Nanobody design against a Bacteroidota pyrophosphokinase

The binder covers a mostly helical surface, edged by loops, on a Bacteroidota 2-amino-4-hydroxy-6-hydroxymethyldihydropteridine pyrophosphokinase, an enzyme of folate synthesis. All structures and binding outcomes here come from computation, and none is measured.

Target sequence: MGLHRVYFSLGTNMGDREANIANALSLLAREVGAVTRRSSLYETEPWGFASSHLFINACALCETALSPRRVLQATQQIERRLGRREKSVGGVYHDRIIDIDILLYDRLHLLEPGLQIPHPHMRERDFVMQPLREILGDYPL

Starting nanobody: QVQLVESGGGLVQAEGSLRLSCLVSGDDFEYDVLGWYRQAPGKQREFVARILFNGNTKYADSVRGRFTISKDNSKKTLYLQMGSLQPEDTAVYYCRLLSIDSYWGQGTQVTVSS

Predicted structure:
């Protein structure tokens, strides 16, 4: 009956991106468990162009009593609640305002339908690994 | 489809108070990131305040301590309580849905006289 350490990647490319990250972290704190660490925000610049749609990425560590499957369900519900895919008729929106991925859950290695931990692509993605390294502490990678 | 309708603007003397309201039509008001911006004559539109799902707030330095953002989920209404108003606060105030790009109300004029 202990608490587990779950690491997330968060990303957004629309609206007030910093506020969207803060809002998503608040929902994680309510639905998953206390957010005990969070990374800096990272932004990717476009190829030499002014852009209002760059991603901001961050990572967070939560302490949770939820199982990995229940964490996945919670993050999917958060994405749906925050996602507003059908705004005005004049706008073609991104499918969701926020992307939340489970990166690590304690030291588990898990492969289930729709759920792989550690996340299968995290090591390939600098926008995940850079913020993740800020909050890993002594976690061996 | 979301609509944002501001009200409560007007003329007020310096050091006075005013409360702006923004009625938000549409789904999921509780989870939206909502805020206020303003645009003074001849200036760029600037951030005033915003409020998160959990009530967490952020303010521009120029209004901190004088303005209070709040919301009422049951009335789907965002508020801006403005106190200690100065002539420099004269602007059109806009309600904004911050979760997405470029989603603004029509604005309400606030004029602070000396």
């Amino acid at each position: 009956m202990g608490l587990h350490r779950v690491y997330f990647s968060l990303g957004t490319n629309m609206g007030d991106r910093e506020a969207n990250i803060a809002n998503a972290l608040s929902l994680l704190a309510r639905e998953v468990g206390a957010v005990t660490r969070r990374s800096s925000l990272y932004e990717t610049e476009p190829w030499g162009f002014a852009s209002s749609h760059l991603f901001i990425n961050a990572c967070a560590l939560c302490e949770t009593a939820l199982s990995p499957r229940r964490v996945l369900q919670a993050t999917q519900q958060i994405e749906r609640r925050l996602g507003r895919r059908e705004k005005s008729v004049g706008g073609v929106y991104h499918d969701r305002i926020i992307d939340i991925d489970i990166l690590l859950y304690d030291r588990l290695h898990l492969l289930e339908p729709g759920l792989q931990i550690p996340h299968p692509h995290m090591r390939e993605r600098d926008f995940v690994m850079q913020p993740l390294r800020e909050i890993l502490g002594d976690y061996p990678l | 489809q979301v609509q944002l309708v501001e009200s409560g603007g007007g003329l007020v003397q310096a050091e006075g108070s005013l409360r702006l309201s923004c009625l938000v039509s549409g789904d999921d008001f509780e989870y939206d990131v909502l805020g206020w911006y303003r645009q003074a004559p001849g200036k760029q539109r600037e951030f005033v305040a915003r409020i998160l799902f959990n009530g967490n707030t952020k303010y521009a330095d120029s209004v901190r301590g004088r303005f209070t953002i709040s919301k009422d989920n049951s009335k789907k209404t965002l508020y801006l309580q403005m106190g200690s108003l100065q002539p420099e606060d004269t602007a059109v105030y806009y309600c904004r849905l911050l979760s997405i790009d470029s989603y603004w109300g029509q604005g309400t004029q606030v004029t602070v006289s000396s």

Numbering runs sequentially along each chain and follows no antibody scheme. At the start, the binder's CDR1 and CDR2 lie along the target helix bearing Asn23, Ser26, Leu27 and Arg30, and CDR1 also reaches Arg81 and Arg84. CDR3 meets the target's loop from Met14 to Asp16, along with Asn20 and Ile97. This design is the first running best.

If the binder's Asp32 is changed to His and Leu52 to Ile, binding is predicted to be severely compromised. Asp32 in CDR1 has no consistent target partner, while Leu52 in CDR2 rests against the target's Ala22 and Asn23. The variant has no reliable placement on the target, and this comparison cannot separate the two replacements.

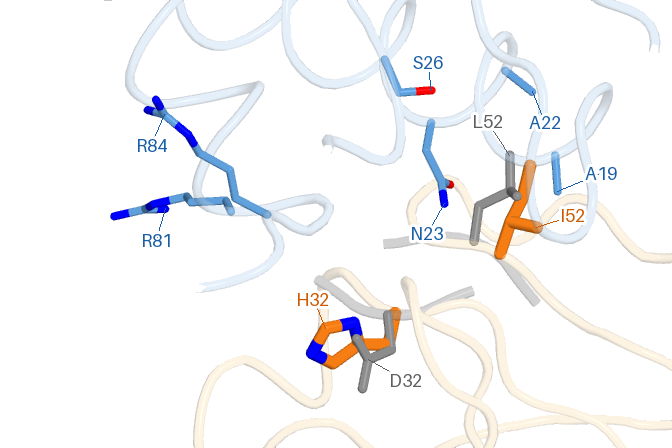
Asp32 to His and Leu52 to Ile near target Ala22, Asn23 and Arg84, with old side chains gray, new ones orange and target residues blue. In every panel, a dashed line is a polar contact in that particular model; the text follows the consensus of the predictions, so the two can differ.

Assuming the binder acquires Asp27 to Gly in CDR1, the complex is expected to be far less stable. Asp27 only grazes the target's Arg84, yet with Gly the model finds no convincing pose. So light a contact hardly explains the loss. Gly may loosen the loop, or the negative charge may matter beside this basic patch.

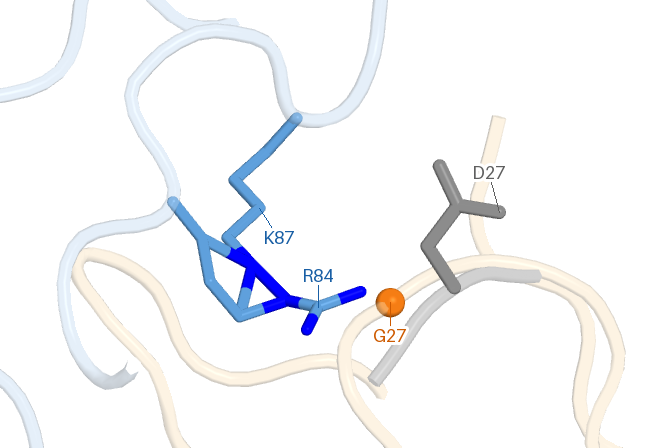
Asp27 to Gly, laid onto the earlier pose, with target Arg84 and Lys87.

With Asp32 to His alone, the variant falls far short of the running best in predicted binding. Its placement is again uncertain, so this replacement is enough to cause a loss like that of the earlier pair. Asp32 has no regular contact to lose, but its charge plausibly suits the target's nearby arginines better than a largely neutral ring does.

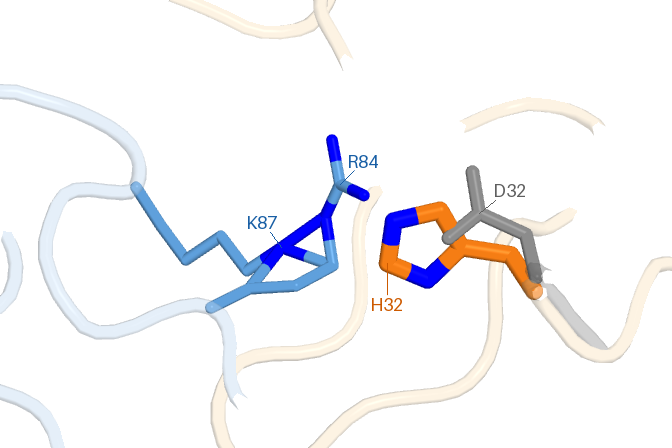
Asp32 to His, laid onto the earlier pose, with target Arg84 and Lys87.

Changing Leu98 to His in CDR3 sends predicted binding sharply downward. Leu98 lies against the target's Asp16, and their backbones share a hydrogen bond. His could in principle keep that bond, but no dependable pose emerges. A flat, polar ring may fit poorly where the aliphatic side chain helps seat the loop.

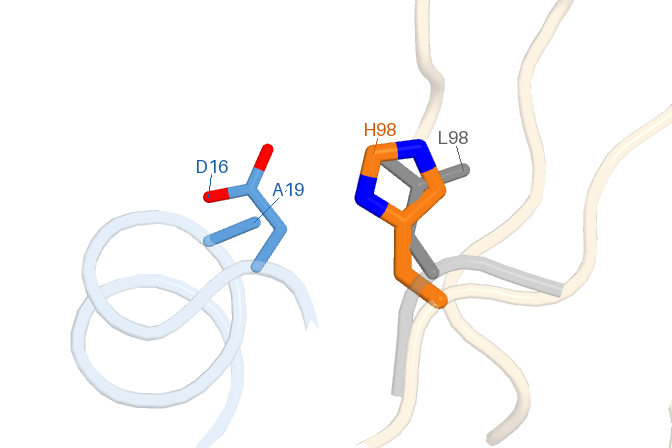
Leu98 to His, laid onto the earlier pose, with target Asp16 and Ala19.

If Arg50 to Tyr and Ile100 to Val are made together, predicted binding improves. In CDR2, Arg50 scarcely reaches the target's Ala19, whereas Tyr packs against it. In CDR3, Val100 keeps the contacts Ile makes with the target's Met14 and Ile97 and adds Arg85 and Glu86, though the binder's Asp101 no longer rests on Met14. A ring may cover Ala19 better than a charged chain, and the shorter Val may let the loop settle differently, but neither can be credited alone. Both are carried forward in the new running best.

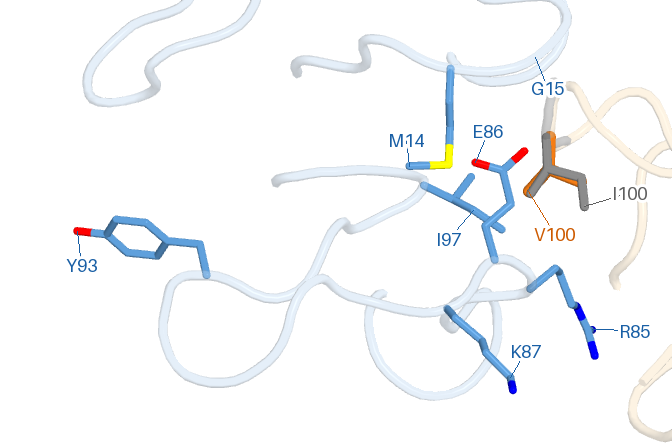
Ile100 to Val with target Met14, Arg85, Glu86 and Ile97.

Should the binder take Val33 to Ser in CDR1, the modelled complex becomes much less stable. Val33 sits against the target's Asn23, in the middle of the covered helix, and the Ser variant cannot be placed with confidence. Ser is smaller and more polar, and either property could weaken that packing.

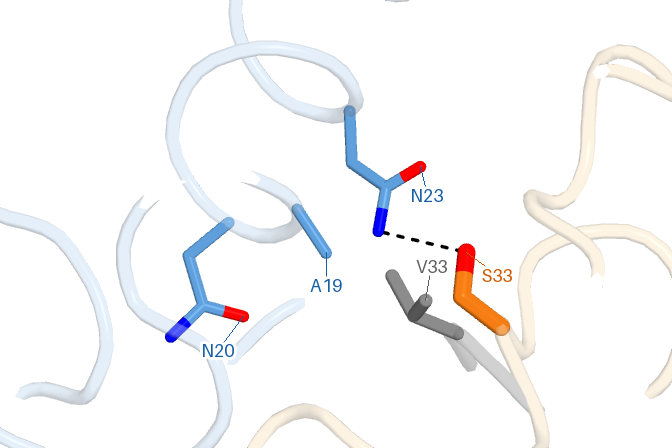
Val33 to Ser with target Ala19, Asn20 and Asn23.

The variant with Ser102 to Arg in CDR3 roughly matches the running best in predicted binding. Ser102 touches the target's Glu86. Arg might seem a natural partner for that acid, but it makes no lasting target contact, which suggests that this position contributes little. Ser stays.

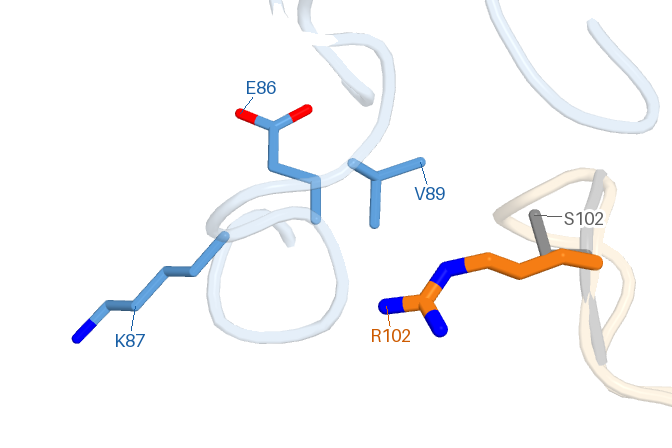
Ser102 to Arg with target Glu86, Lys87 and Val89.

For Tyr50 to Leu together with Tyr103 to Trp, the predicted direction of binding is steeply downward. Tyr50 covers the target's Ala19, and Tyr103 in CDR3 lies on Arg85 and hydrogen bonds to its backbone. No trustworthy pose remains. Leu lacks the broad ring, while Trp is bulkier and has no hydroxyl, so either could be responsible.

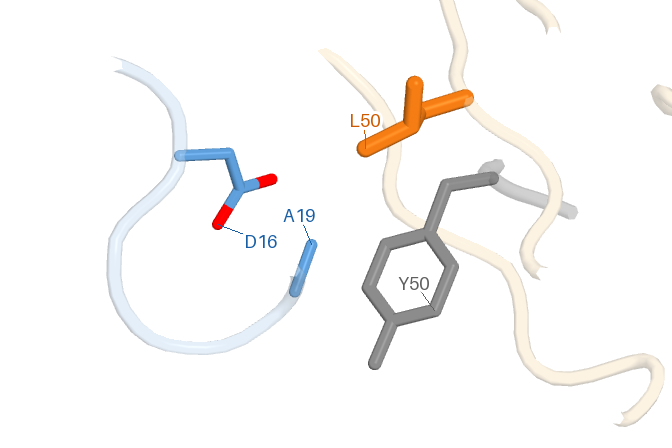
Tyr50 to Leu with target Asp16 and Ala19.

If Val33 becomes Thr, binding will probably be badly compromised. The packing on the target's Asn23 again gives way to an uncertain pose. Thr has nearly the shape of Val, with a hydroxyl in place of a methyl group. Taken with the Ser result, this points to polarity as the likelier problem. A binder position can need a nonpolar side chain even when it faces a polar residue.

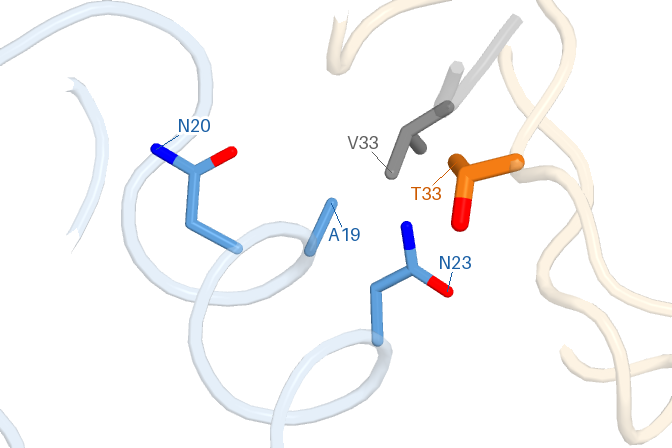
Val33 to Thr with target Ala19, Asn20 and Asn23.

Assuming Asn54 to Asp in CDR2, the complex is predicted to be far less stable. Asn54 packs and hydrogen bonds with the target's Ser26. With Asp the binder shifts, and the new side chain forms a salt bridge with the target's Arg38. The binder's Tyr31 loses its hydrogen bond to Arg30, and Asp32 loses the salt bridge it makes with Arg85 in the running best. The added charge appears to favor a different pose that costs more than it gains.

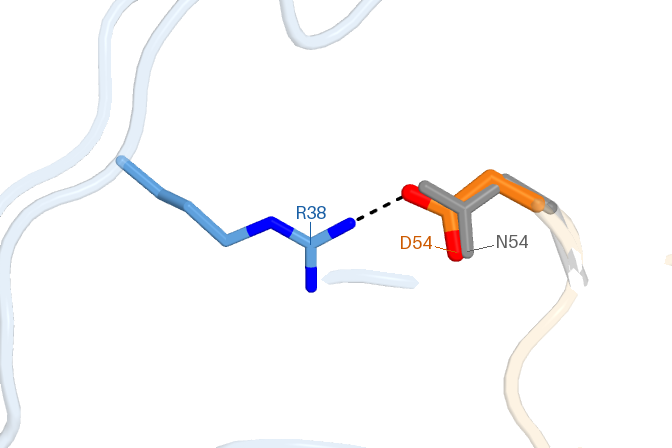
Asn54 to Asp, with the old binder laid onto the new pose, beside target Arg38.

Carrying Tyr50 to Ala and Tyr103 to Phe, the variant trails the running best by a wide margin in predicted binding. Its position on the target is unresolved. Ala removes the ring that covers the target's Ala19, and Phe removes the hydroxyl that probably bonds to the Arg85 backbone. Both variants that replace these tyrosines change them together, so their separate importance is unknown.

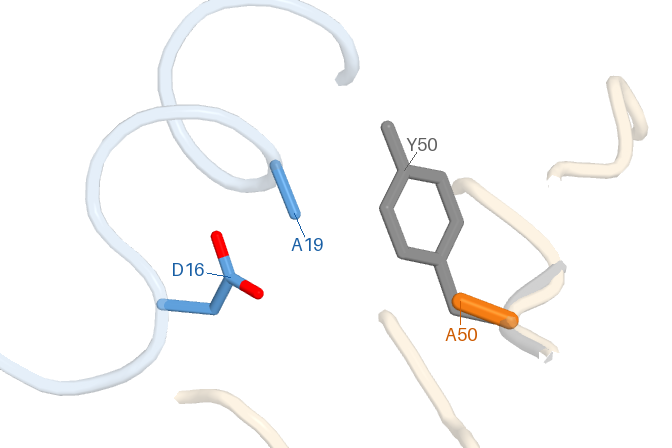
Tyr50 to Ala, laid onto the earlier pose, with target Asp16 and Ala19.

Tyr31 to Arg with Val100 to Asp moves predicted binding strongly downward. Tyr31 in CDR1 packs against the target's Leu27 and Arg81, hydrogen bonds to Arg30, and bonds to Asn23 through its backbone. The variant yields no credible pose. Arg would bring positive charge between target arginines, and Asp would put an acid against the nonpolar Met14 and Ile97. Either mismatch could account for the result.

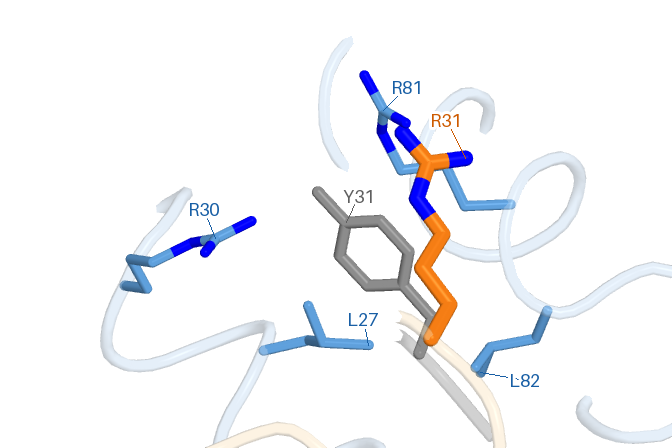
Tyr31 to Arg, laid onto the earlier pose, with target Leu27, Arg30, Arg81 and Leu82.

If Arg96 in CDR3 is replaced with Gln, binding is likely to be weaker, though without so large a drop. Arg96 just brushes the target's Gly15, and Gln has no persistent contact. The contacts say little about why, although attraction to the target's nearby Asp16 could play a part.

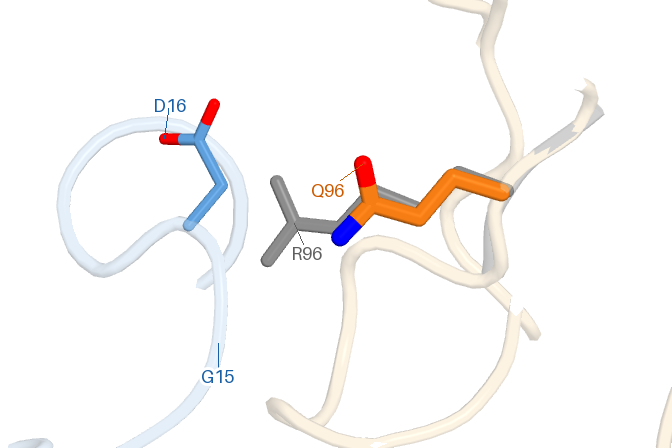
Arg96 to Gln with target Gly15 and Asp16.

Given Asp27 to Arg and Asp32 to Ile, the complex is expected to be much less stable. In the running best both aspartates engage the target's Arg85, Asp27 through its backbone and Asp32 through a salt bridge. The model cannot settle on a pose once they are replaced. With the earlier single replacements, this suggests that CDR1 needs its negative charge beside the target's arginines.

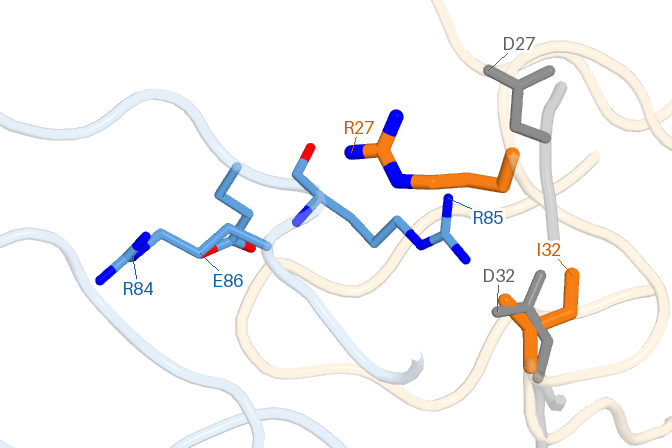
Asp27 to Arg and Asp32 to Ile, laid onto the earlier pose, with target Arg84, Arg85 and Glu86.

The variant combining Tyr31 to Trp and Leu52 to Glu stands far below the running best in predicted binding. It has no well-defined placement. Trp stays aromatic but is larger and lacks the hydroxyl that can bond to the target's Arg30, while Glu brings a charge to the packing against Ala22 and Asn23. The loss cannot be assigned to one of them.

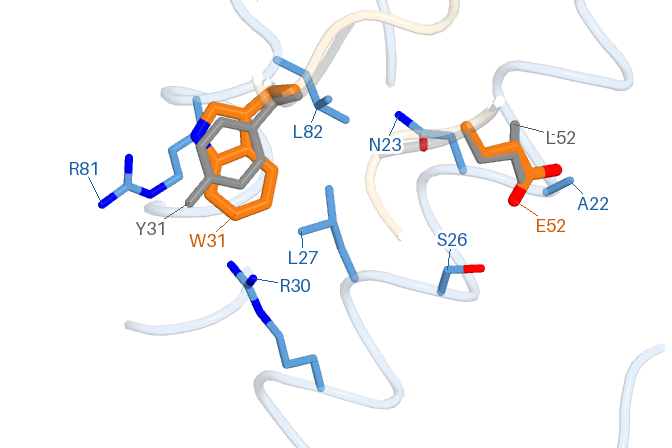
Tyr31 to Trp and Leu52 to Glu, laid onto the earlier pose, with target Ala22, Asn23, Leu27 and Arg30.

With Leu52 to Ile on its own, predicted binding moves upward. Ile meets the same target residues as Leu, Ala22 and Asn23, so the contacts do not explain the gain. Branching nearer the backbone may fit the helix more snugly or steady CDR2. Its earlier pairing with Asp32 to His, harmful by itself, shows how a poor partner can obscure a replacement's value. Ile52 joins the running best.

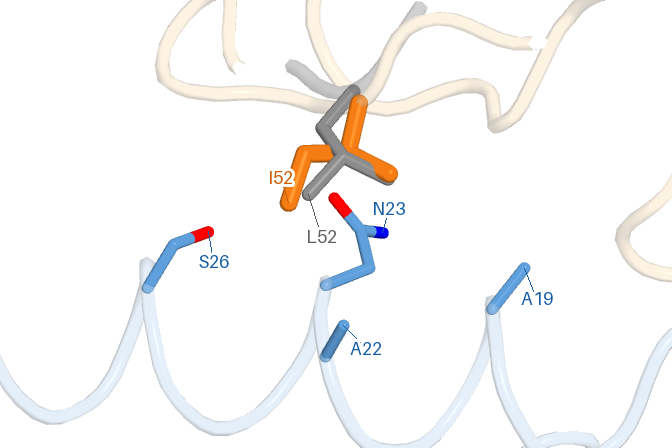
Leu52 to Ile with target Ala19, Ala22, Asn23 and Ser26.

The best design overall carries Arg50 to Tyr, Leu52 to Ile and Ile100 to Val. Its predicted binding is far better than that of the start, although confidence in the modelled interface is only moderate.

Final nanobody: QVQLVESGGGLVQAEGSLRLSCLVSGDDFEYDVLGWYRQAPGKQREFVAYIIFNGNTKYADSVRGRFTISKDNSKKTLYLQMGSLQPEDTAVYYCRLLSVDSYWGQGTQVTVSS

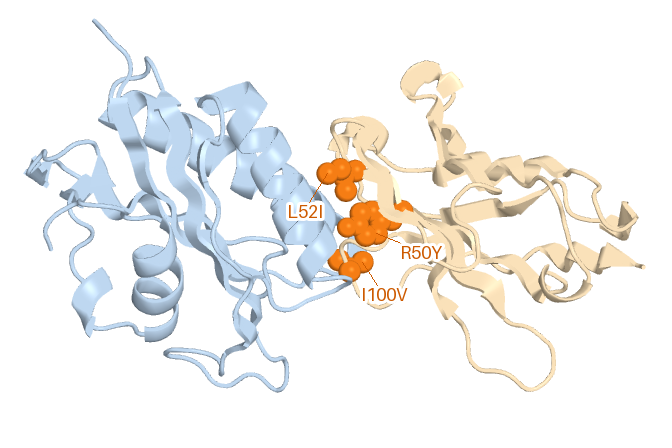
The whole final complex, with the target pale blue, the binder pale orange and side chains that differ from the start as orange spheres.

Against this target, the predictions favor close, largely nonpolar packing along the helix from Ala19 to Arg30. The binder does best with Val33 on Asn23, Ile52 on Ala22 and Asn23, and neutral Asn54 on Ser26. Tyr50 on Ala19 and Tyr31 on Leu27, Arg30 and Arg81 belong to this arrangement, though neither is tested alone. In CDR3 the predictions favor Leu98 on the target's Asp16, a compact nonpolar residue at 100 against Met14 and Ile97, and keeping Arg96. The binder's Phe53, Ser99 and Asp101 hydrogen bond to Asn23, Asn20 and Gly15 respectively, but are never varied.

Around this core, the predictions favor keeping CDR1 acidic, including Asp27 and Asp32. In the final model, the binder's Asp28 pairs with Arg81 and Asp32 with Arg85, while its Lys58 pairs with Glu18. The changes to avoid are a hydroxyl at 33, an acid at 54, His at 32 or 98, Gly at 27, and replacing Tyr50 and Tyr103 together. Added charge is no dependable route to a better design, since Arg102 brings no predicted gain and the salt bridge from Asp54 comes with a displaced binder.